Changing a minibinder against a Linum tenue Agenet domain protein

The target is an Agenet domain-containing protein from Linum tenue.

Target sequence: MSNPSSSWIAQFNPGDRVEISPRDPGFRGSWYAGTVVRREAKNTNRYVVEYDQLYEDESGEKLLQETLDWIQLRPPPPPPEKKVQFKFEDEVEAFYSDGWWEGAIITEHSGGKFAVFLRGFEEQIVFEEKDLRLPVQWVKGKWEPRFEQVQREKEVS

Starting binder: MDVEEAFRIVRKLFGPKGSPNPFFAMRKLYGVMEELEESDDPEDKKLLPILEEAYDVLREYIRSQ

Predicted complex (target, then binder):
């Protein structure tokens, strides 16, 4: 038996709020909110999760549940410590159709709105600032920026 | 092609539980289209025009809502 290349493995409990990287390839580049229902089996690193807004079928009667590897799950990202000022070409995640989707800022509009190019949709869509966030990644229990772009926080120089 | 035909194509590809709404159907089609684009099998590429049309129909339907 071989050990994984990483010795650190995330652990989740029933009822934990998570963000889910959905299994379907058409959802690549998105994070969807959900809840851990249970570990798949004792001593596994797979979890049954339930989505907040994705349903199993057209009836809309039952929320979708999936069994996923721990690596497809993460805690909800923390809010930023300071207000983020978005600018042209910044990488962002935009809240669209009940999930967070990766994209890039194209331009700022009046009223705190931004045109964002969503790569998974090949479309430019306008978002309010509250529906944008900086992309982050959760690595070995720590949050870090996913991209090396520098965000200008309200710094006095 | 109309939206009902687009949904029939999605059900044919993913089964009766494959498409809870137009948005999900559109995303599922996008994922298959990307896989077919990367395929070396010419039979796979023959499906692209039909799937692209279904994708466009669903996209237009969603925009009209």

The structures here are computed rather than measured, so every effect on binding is a prediction too.

The first round makes the binder change F24→M, in helix 2, where the phenylalanine rests against target F27 and L54. Computed binding goes down, and the variant has no reliable placement on the target. Methionine is also hydrophobic, but its flexible chain may be a poor substitute for a flat ring. The starting design remains the template, the best design so far, on which each change is made.

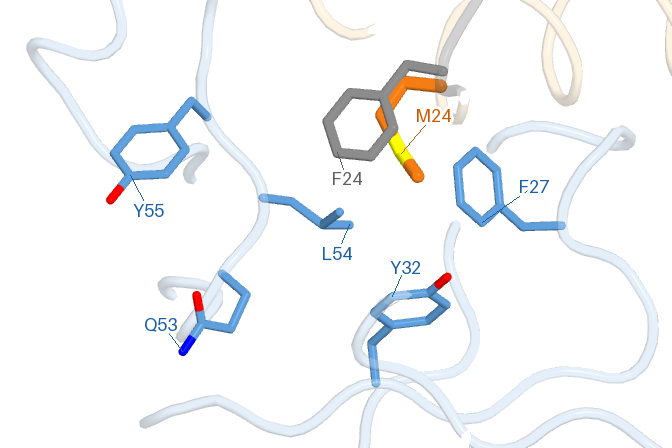
F24→M overlaid on the template's pose near target F27, Y32 and L54, with the old side chain gray, the new one orange and target residues blue. Throughout, dashed lines are the polar contacts of just the one model drawn; some don't hold up in repeat predictions, and the text doesn't count them.

Next comes K17→R/F23→Y/R27→P. Binder K17 grazes target E56, F23 nestles against target S97, W101 and F121, and R27 lies against target F27, W101 and F121 while hydrogen bonding to the backbone of G26 and G120. The modelled interface deteriorates sharply, leaving no trustworthy pose. Proline could disrupt helix 2, though the three effects cannot be separated.

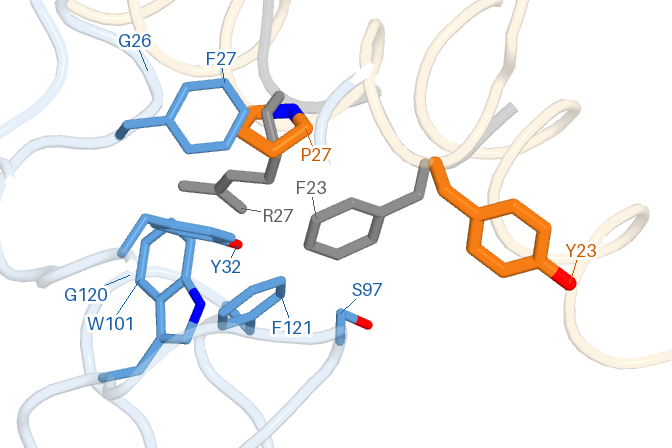
R27→P and F23→Y overlaid on the template's pose, with target F27, W101 and F121.

Round three, F24→I, returns to the ring beside target F27 and L54. It underperforms badly in silico, and its position is uncertain. Isoleucine branches close to the backbone and probably cannot reproduce the ring's reach or shape.

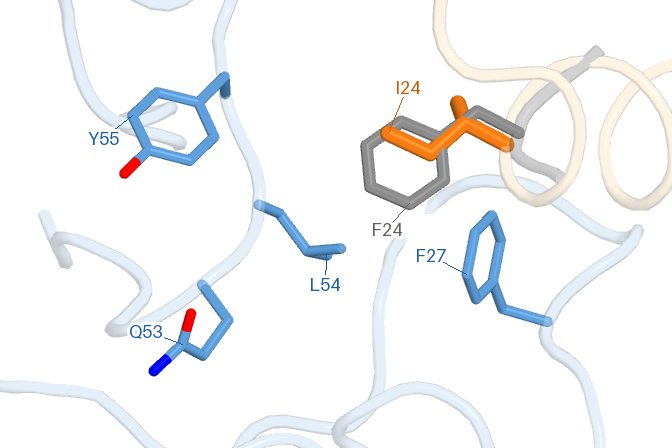
F24→I overlaid on the template's pose beside target F27 and L54.

K17→T/P20→K/F23→V alters two loop residues, near target E56 and against D57 respectively, plus the ring that meets target W101 and F121. The modelled interaction gets weaker, with no dependable contacts to inspect. Valine may be too small, but the loop changes could also contribute.

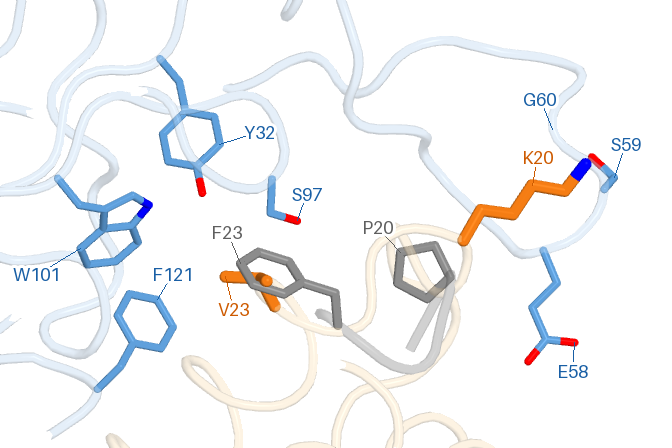
F23→V and P20→K with target E58, S97, W101 and F121.

G31→I replaces a helix 2 glycine that just brushes target P25 and G26. Computed binding goes down steeply, and no convincing complex forms. There is probably little room for a bulky side chain so near this target loop.

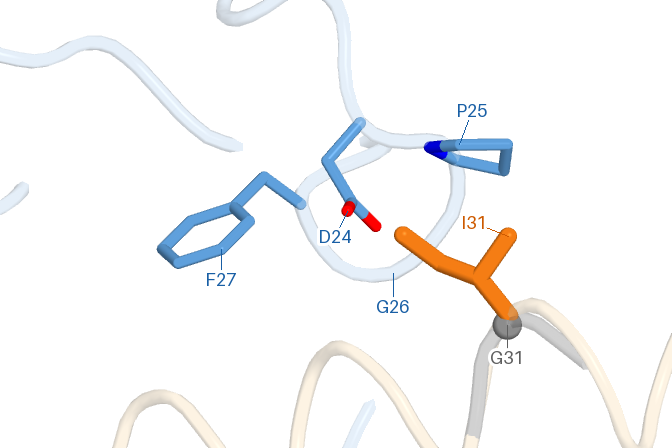
G31→I overlaid on the template's pose near target P25 and G26.

Round six makes F23→M alone, at the contact with target S97, W101 and F121. The modelled interaction gets much weaker and the placement becomes unreliable. This suggests that the target's aromatic patch needs a ring as well as hydrophobicity.

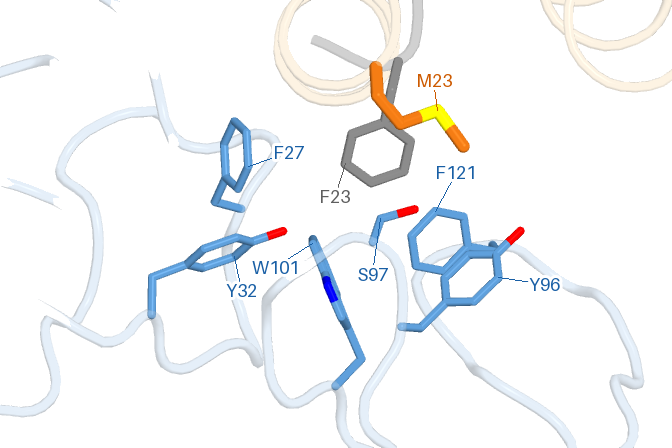
F23→M overlaid on the template's pose among target S97, W101 and F121.

In P20→S/R59→M/Y61→E, the outgoing proline rests on target D57. In helix 3, the arginine only skims target E123 and the tyrosine has no steady partner. Computed binding is about the same, so the template stays. Binder S20 lightly touches target D57 and E58, M59 grazes target Y96, F121 and E123, and binder K17 gains a salt bridge to target E56. Small gains and losses may cancel.

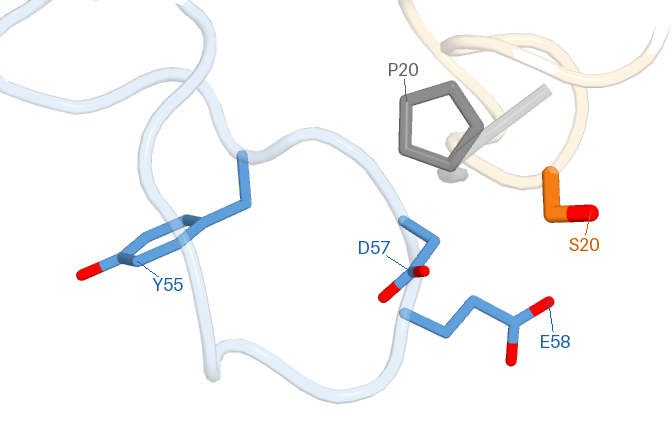
P20→S beside target D57 and E58.

P20→K/F23→I/Y30→F changes the residues against target D57 and the W101 patch, and removes the hydroxyl that hydrogen bonds to target E122. The modelled interface deteriorates severely, with no credible pose. Losing the binder's F23 ring is a plausible cause, though it is not isolated here.

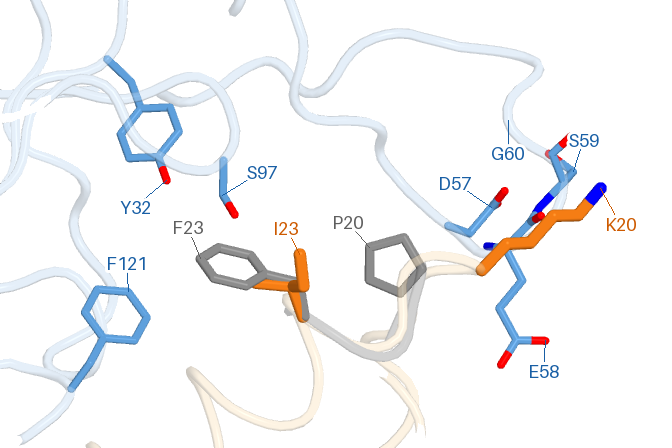
P20→K and F23→I overlaid on the template's pose, with target D57, S97 and F121.

F24→T puts threonine where the ring meets target F27 and L54. The variant heavily underperforms in silico and cannot be placed with confidence. Like isoleucine, threonine branches near the backbone, a shape that seems to suit this site even less than methionine's.

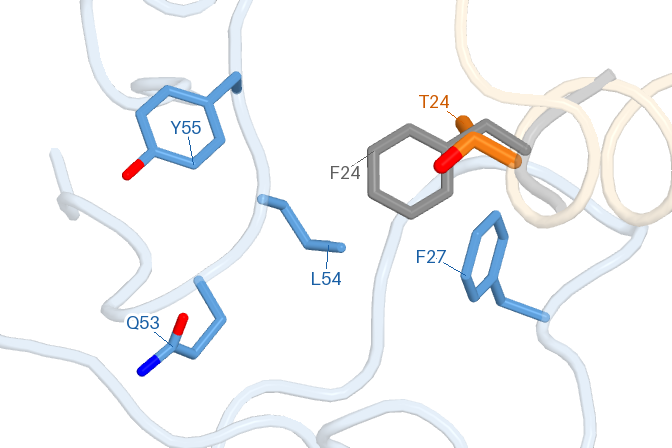
F24→T overlaid on the template's pose next to target F27 and L54.

Round ten, R27→M, replaces the arginine that bonds to the backbone of target G26 and G120 and lies among F27, W101 and F121. Computed binding goes up, and this becomes the template. M27 gives up the hydrogen bonds but packs against all three target rings and G26. In the binder's loop, P16 now meets target D57, while K17 touches target L64 and makes a backbone hydrogen bond with E56. An uncharged chain is probably cheaper to bury among these rings.

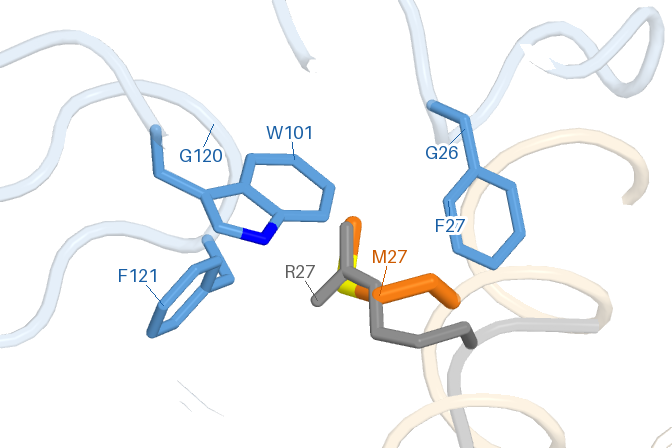
R27→M among target G26, F27, W101, G120 and F121.

R59→M now comes alone, and in this template the arginine forms a salt bridge with target E123. The modelled interaction gets far weaker, leaving the pose in doubt. The lost charge pair is the likely reason. That contact was marginal in round seven's template, which may explain why the change was tolerated there.

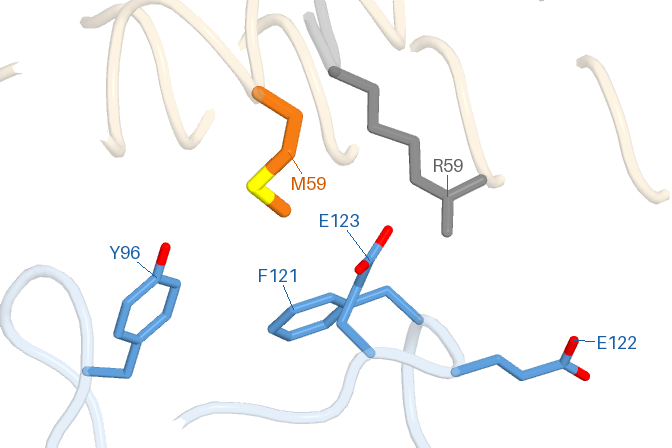
R59→M near target F121, E122 and E123.

F23→E swaps out the ring that now contacts target Y96, S97, W101 and F121. Computed binding goes down sharply, and no reliable arrangement emerges. Burying a negative charge against this largely aromatic surface is presumably costly.

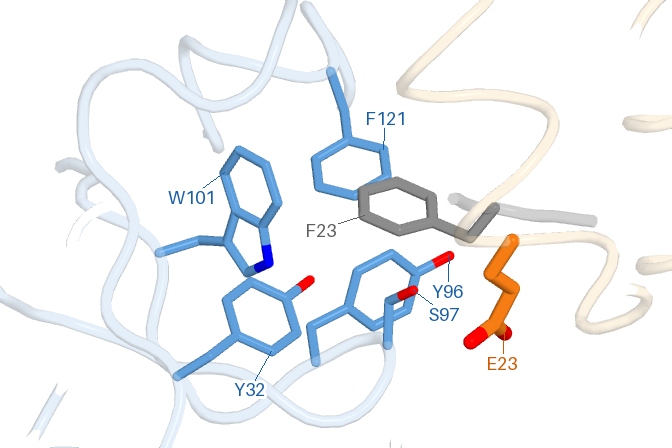
F23→E facing target Y96, S97, W101 and F121.

K28→Y changes a helix 2 lysine lying against target D24. The variant performs about equally in silico and is not kept. Y28 touches target D24 and F27, binder K17 gains salt bridges to target D24 and E66, and binder F24 reaches target Y32. Perhaps offsetting this, binder P20 loses target E58 and binder R59 loses its bridge to target E123.

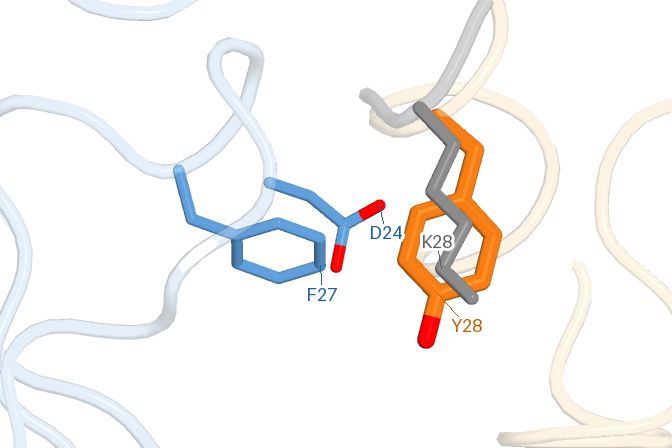
K28→Y beside target D24 and F27.

Round fourteen is F24→H/E35→Y/P49→A. The phenylalanine sits on target F27 and L54, the helix 2 glutamate grazes target P25, and the helix 3 proline makes no lasting contact. The modelled interface improves, and all three changes enter the template.

H24 keeps target F27, packs against S97, and hydrogen bonds to target Y32 and the S97 backbone. Binder Y35 and A49 have no steady partners. Elsewhere, binder M27 meets target G120, binder Y55 bonds to that glycine's backbone, and binder E34 pairs with target R28, while binder K17 and S19 lose packing contacts. Histidine plausibly helps by keeping a flat ring and adding polar nitrogens, but removing a helical proline could help too, and no single change can take the credit.

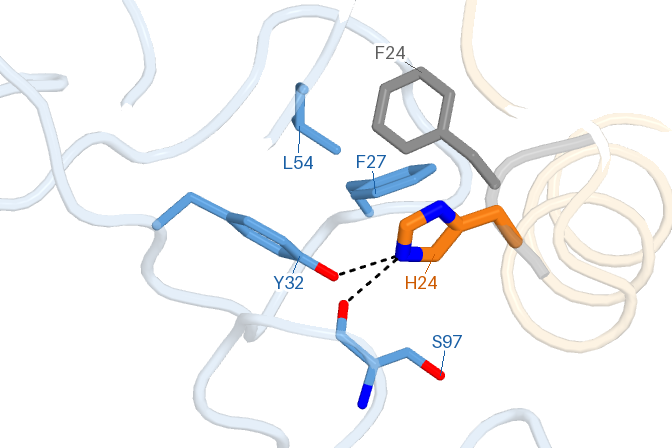
F24→H with target F27, Y32, L54 and S97.

P20→S follows on its own, at a loop proline that no longer holds a steady target contact. The variant outperforms the template in silico and replaces it. S20 rests against target E58, and binder K28 gains contact with target F27. A more flexible loop may settle better here. Round seven showed no net gain with this change, but had a different template and two accompanying changes.

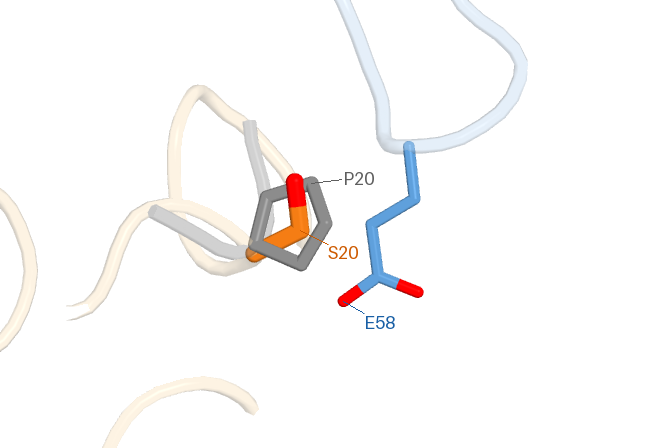
P20→S next to target E58.

Round sixteen makes R59→M where the arginine now lies against target F121 and E123, hydrogen bonding to the backbone of the first and forming a salt bridge with the second. The modelled interaction gets weaker, and the change is dropped. M59 packs against target F121 and E122, which apparently cannot make up for the lost polar bonds.

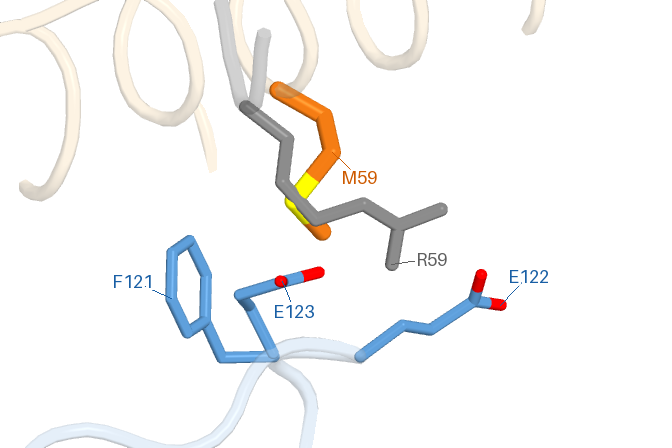
R59→M alongside target F121, E122 and E123.

The best design comes from round fifteen and carries P20→S/F24→H/R27→M/E35→Y/P49→A. It far outperforms the start in silico, and its interface is predicted with confidence.

Final binder: MDVEEAFRIVRKLFGPKGSSNPFHAMMKLYGVMEYLEESDDPEDKKLLAILEEAYDVLREYIRSQ

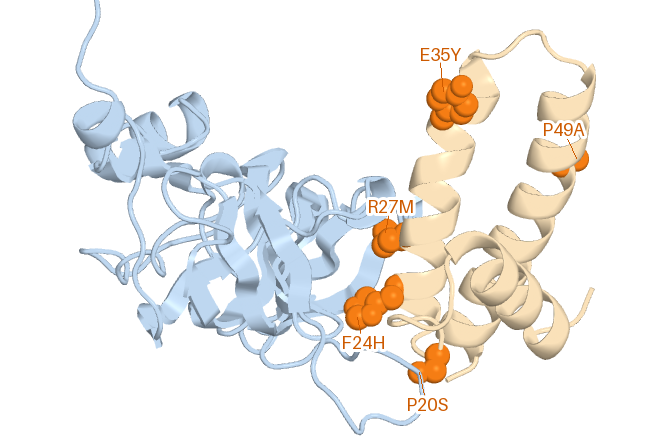
The final complex, with the target pale blue, the binder pale orange and side chains that differ from the start as orange spheres.

The predictions favor a binder whose helix 2 covers the target's aromatic residues. That means phenylalanine at binder position 23, against target Y96, W101, L118 and F121, and uncharged methionine at 27, among target F27, W101 and F121. Binder position 24 prefers a flat ring, with histidine also able to hydrogen bond to target Y32 and S97.

Around this core, they favor arginine at binder position 59 when it can pair with target E123, and serine at 20 in the final setting. The final model also has salt bridges from binder R11, K28, E34 and R63 to target E58, D24, R28 and E123 respectively, though their individual worth is unknown. The predictions argue against non-aromatic replacements at binder positions 23 and 24, a bulky residue in place of binder G31 and, less certainly, proline within helix 2.